Swapping nanobody side chains against magnesium-dependent phosphatase-1

A tyrosine on a helix, touched by three side chains of the starting nanobody, was the landmark of this site on magnesium-dependent phosphatase-1 from core chlorophytes. All structures and outcomes here came from computational prediction of the interface, and none was confirmed by experiment.

Target, possibly one domain of the protein: MGTEGPAAAVPRIIAFDLDGTMWWPEMYMLTGGAPFRRDAQGAVYDSRGERVRLLHDTLEIFQQLAADPAFEDTEIAYVSRTEYPEWAVPCLKLFHVPVPDGGRSHYAHIADGARRPLTLHDMGRHSEIYPGSKLTHFRRIAKDSGVDFSDMLFFDNENWNCREVSQLGVVCVHTPRGMTNAVWREGLAKFAAARGGSAAAAVPAARGQAEGGGKGKRR

Starting nanobody: QVQLQESGGGLVQPGGSLRLSCAASGSFLSILKMGWYRQAPGKQREQVATILIEGKTNYADSVKGRFTISRDNAKNTVYLQMNSLKPEDTAVYYCNAIFRTYSGQKGPSWGQGTQVTVSS

Numbering runs sequentially along each chain, not by an antibody scheme. The tyrosine was target Y28, met by binder L32, K33 and K106. From CDR3, K106 also formed salt bridges with target E26 and E158, while I98 and P108 rested on target E83. CDR2 covered target M29, T31, R48 and E50. Each candidate was built on the best design so far, called the template.

1. N58G, in CDR2, made the modelled interaction much stronger, and this candidate became the template. The asparagine had rested on target T31 and hydrogen-bonded to its backbone and to target R48. Glycine only grazed both, while binder K106 gained a contact with target E83. Losing hydrogen bonds does not explain a gain, but the side chain may have crowded these loops, or glycine may have let CDR2 relax.

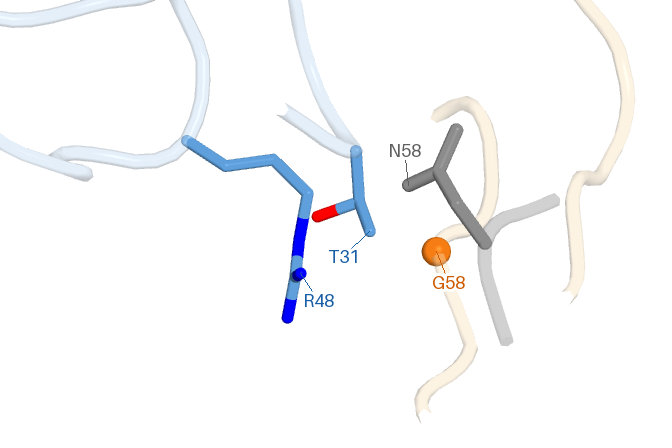
N58G beside target T31 and R48, with the old side chain in gray, the new residue in orange and target residues in blue. Dashes in these pictures mark polar contacts in a single prediction; the text goes by what most predictions agree on, which may be fewer bonds.

2. With L52W+K56D+I98V+G104F, the modelled interaction became much weaker. In the template's CDR2, L52 lay against target M29 and K56 paired with target E50. In CDR3, I98 covered target E83 and Y84, and G104 skimmed target W160. The candidate could not be placed reliably, so its contacts were unknown. Aspartate facing E50 and two bulky new rings were plausible problems, but no single swap could be blamed.

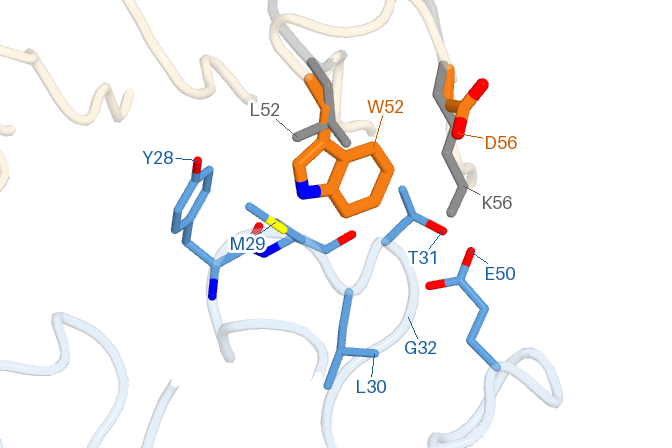
K56D and L52W laid onto the template's pose, with target Y28, M29, L30, T31, G32 and E50.

3. I98V alone weakened the modelled interaction. Isoleucine had spanned target E83 and Y84, whereas valine, one carbon smaller, reached only E83. Binder K106 also traded its contact with E83 for a salt bridge to target E158. The missing carbon probably mattered as nonpolar cover for the Y84 ring, and the template kept I98.

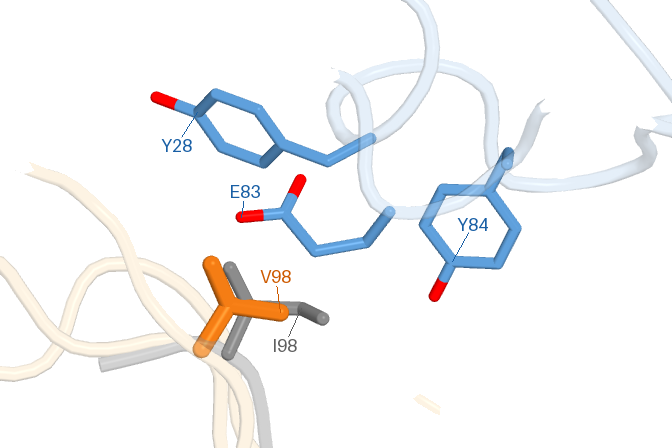
I98V with target Y28, E83 and Y84.

4. G58H left the modelled interaction much weaker. Histidine pressed against target T31 and R48, which glycine had hardly reached. Elsewhere, binder L52 met target Y28, and binder R100 and K106 paired with target E158. However, binder K33 lost a hydrogen bond to the backbone of target L30, and K106 left target E83. Since asparagine and histidine both fared far worse than glycine, this spot seemed to have little room for a side chain.

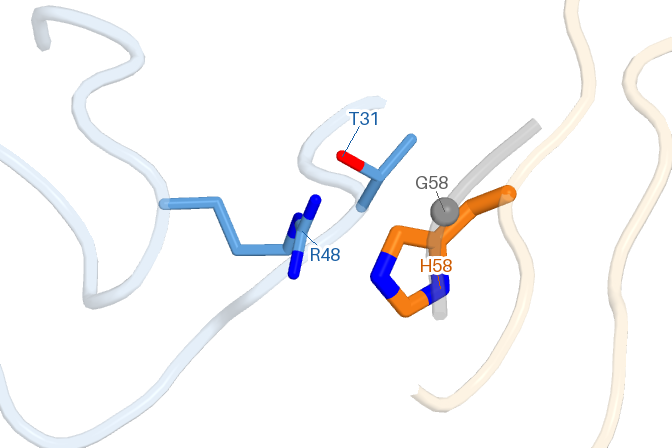
G58H between target T31 and R48.

5. Q105P, in CDR3, also weakened the modelled interaction greatly. Glutamine had lain against target R81 and W160. With proline the binder shifted, position 105 met target R219 instead, and binder K106 lost both its salt bridge to target E26 and its contact with target E83. Proline restricts the backbone, so it may have bent the loop that presented K106.

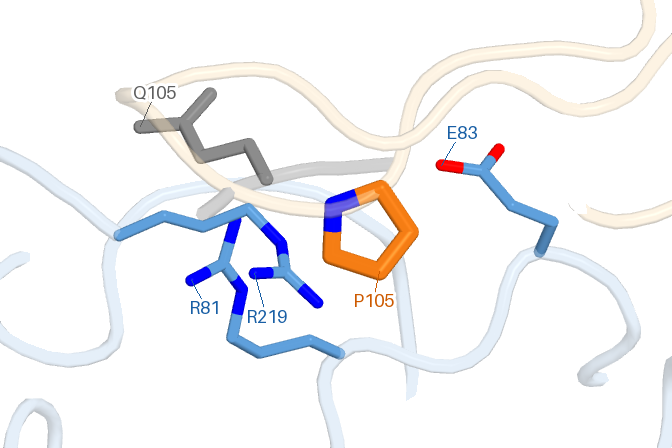
Q105P with the old binder laid onto the new pose, showing target R81, E83 and R219.

6. K56R+S103E+Q105R+P108H strengthened the modelled interaction, and all four swaps entered the template. In CDR2, R56 kept lysine's contacts with target T31 and E50 and added a hydrogen bond to the backbone of target M29. In CDR3, E103 had no steady partner, just like the serine. R105 stayed on target W160 but brought a positive charge near target R81. H108 kept proline's contact with target E83, hydrogen-bonded to it and reached target P131. Binder Y37 gained a hydrogen bond to target Y84, and binder L52 and I98 closed onto target Y28, although binder K33 and K106 let go of target L30 and E83, respectively. This candidate alone could not show which swap helped.

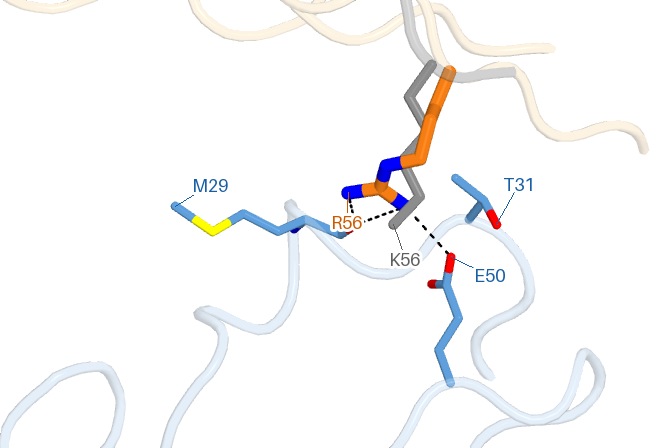
K56R with target M29, T31 and E50.

7. The modelled interaction was much weaker after G58N+R100E+R105Q+H108P, and no dependable pose emerged. The swaps restored a side chain beside target T31 and R48, reversed the charge of binder R100, which had paired with target E158, and replaced the residues lying on target W160 and E83. Candidate 1 made N58 a suspect, and repulsion from E158 was another, but their effects could not be separated.

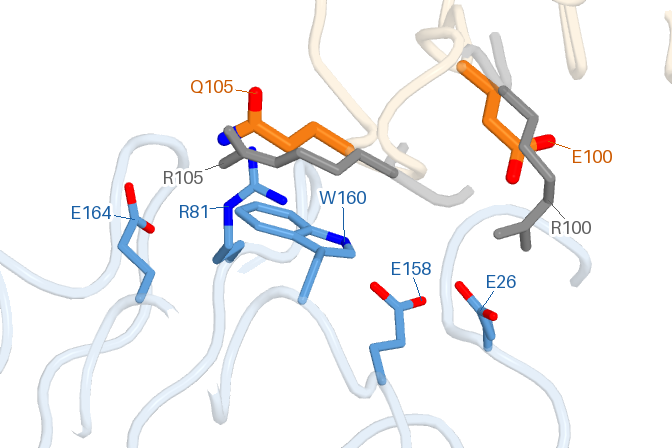
R105Q and R100E with target E26, R81, E158, W160 and E164.

8. R56V gave a weaker modelled interaction. Arginine had bonded to the backbone of target M29, lain along target T31 and formed a salt bridge with target E50. Valine merely brushed T31. The position appeared to call for length and positive charge, which lysine had also offered, and R56 stayed.

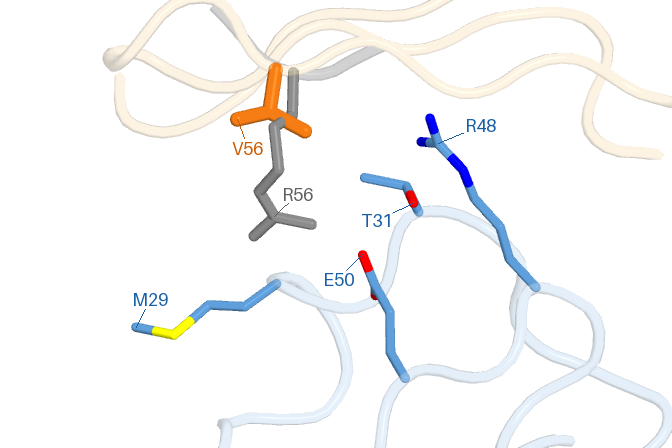
R56V with target M29, T31, R48 and E50.

9. Reverting R105Q by itself left the modelled interaction essentially unchanged. Glutamine still rested on target W160, added a hydrogen bond to it and removed the like-charge pairing with target R81. Either long side chain seemed able to cover the tryptophan ring, so Q105R probably contributed little to candidate 6. The template retained arginine.

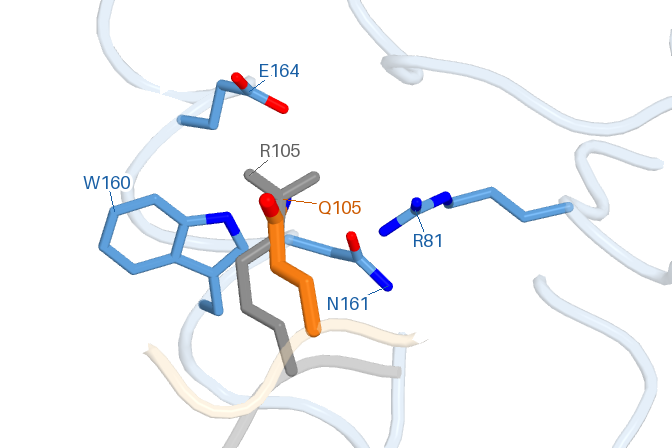
R105Q with target R81, W160, N161 and E164.

10. R100V, in CDR3, made the modelled interaction weaker and was dropped. The salt bridge to target E158 disappeared, and valine found no lasting contact in its place. This suggested that a long, basic side chain was useful near that acidic loop residue.

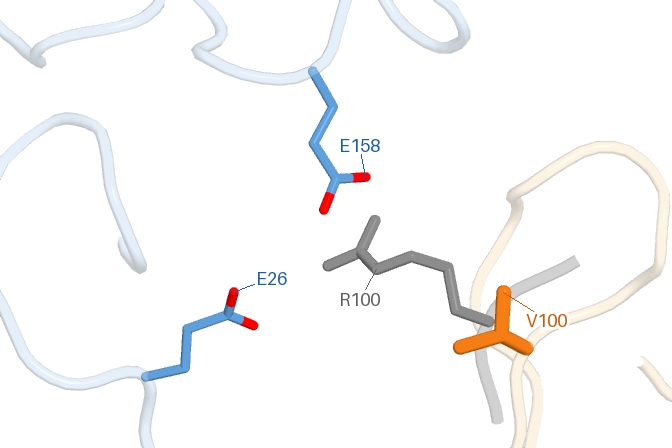
R100V with target E26 and E158.

11. After L32R, in CDR1, the modelled interaction held about level. Arginine leaned on target Y28 as leucine had, perhaps because its long side chain can also lie along a ring. Binder H108 lost its hydrogen bond to target E83 at no evident net cost. L32 remained in the template.

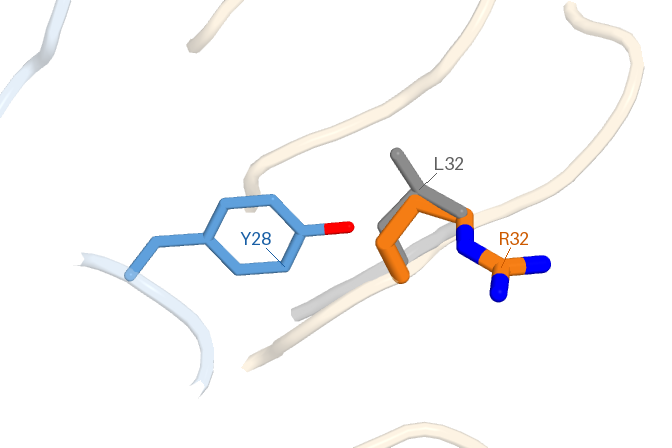
L32R beside target Y28.

12. H108A produced a stronger modelled interaction and was carried forward. Alanine still touched target E83, but gave up histidine's hydrogen bond to it and the contact with target P131. The contacts alone did not account for the gain. A small residue may simply have fitted against E83 more easily.

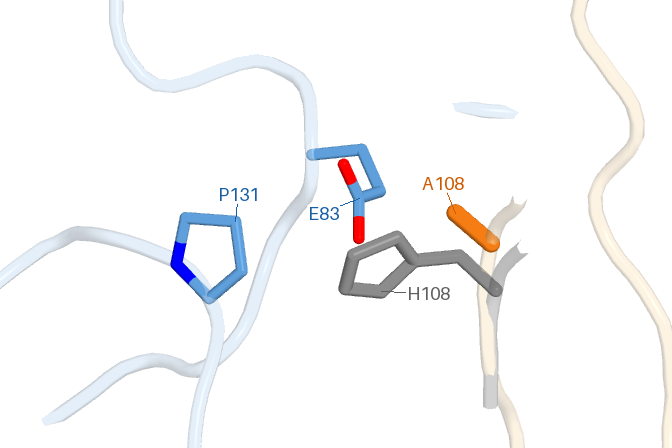
H108A with target E83 and P131.

13. T57Q, in CDR2, made no appreciable difference to the modelled interaction, so threonine stayed. Its backbone had hydrogen-bonded to target R48, while glutamine lacked that bond and only skimmed target T31. The bond apparently carried little weight.

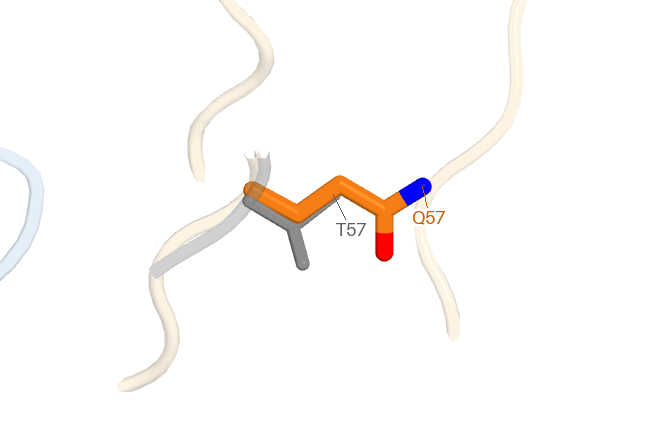
T57Q, with no target residue close enough to be drawn.

14. K106P weakened the modelled interaction. Lysine had bridged target E26 and E158, lain against target Y28 and bonded through its backbone to target R81. Proline kept only a faint contact with R81, and binder R105 no longer sat near that like charge. Losing the charged tip and long stem was the likely cause, though a stiffer backbone could have contributed.

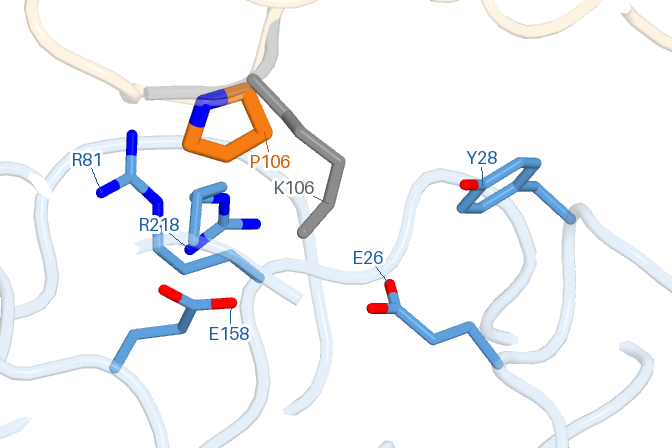
K106P with target E26, Y28, R81, E158 and R218.

15. With L52F, the modelled interaction got weaker. Leucine had touched both target Y28 and M29. Phenylalanine kept M29 but exchanged Y28 for target T31, and binder framework residue Q47 gained a hydrogen bond to the T31 backbone. The larger, flat ring probably fitted less well beside Y28, and leucine was retained.

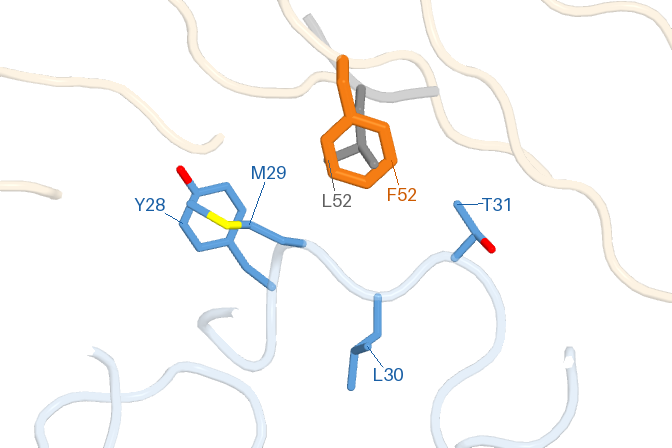
L52F with target Y28, M29, L30 and T31.

The best design was candidate 12, carrying K56R+N58G+S103E+Q105R+P108A relative to the start. Its modelled interaction was much stronger than the starting nanobody's, and its interface was predicted with confidence.

Final nanobody: QVQLQESGGGLVQPGGSLRLSCAASGSFLSILKMGWYRQAPGKQREQVATILIEGRTGYADSVKGRFTISRDNAKNTVYLQMNSLKPEDTAVYYCNAIFRTYEGRKGASWGQGTQVTVSS

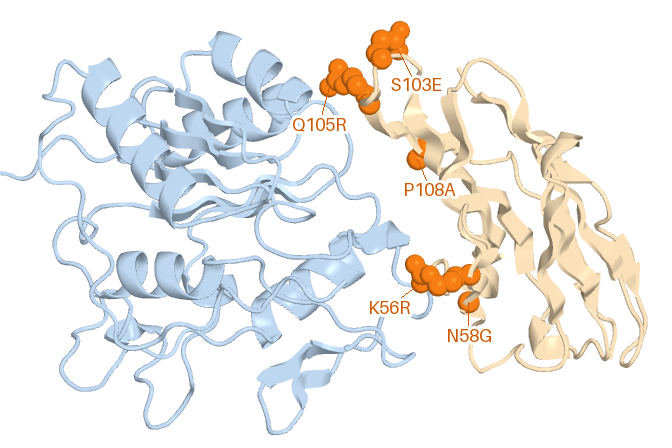
The whole final complex, with the target in pale blue, the binder in pale orange and side chains that differ from the start as orange spheres.

Overall, the predictions favored aliphatic side chains around target Y28, M29 and Y84, specifically leucine at binder position 52 and isoleucine at 98. They also favored long, basic residues facing the target's glutamates: binder R56 for E50, K106 for E26 and E158, and R100 near E158, although that last salt bridge was not among the final design's contacts. Binder K33 and Y37 supplied hydrogen bonds to the target's tyrosines but were never varied.

Small residues did best at two binder positions, glycine at 58 and alanine at 108, even though larger ones made more contacts. Positions 32 and 57 each tolerated the swap tried, and 105 accepted glutamine or arginine against target W160. The predictions argued against asparagine or histidine at 58, an aromatic ring at 52, valine at 56, 98 or 100, and proline at 105 or 106.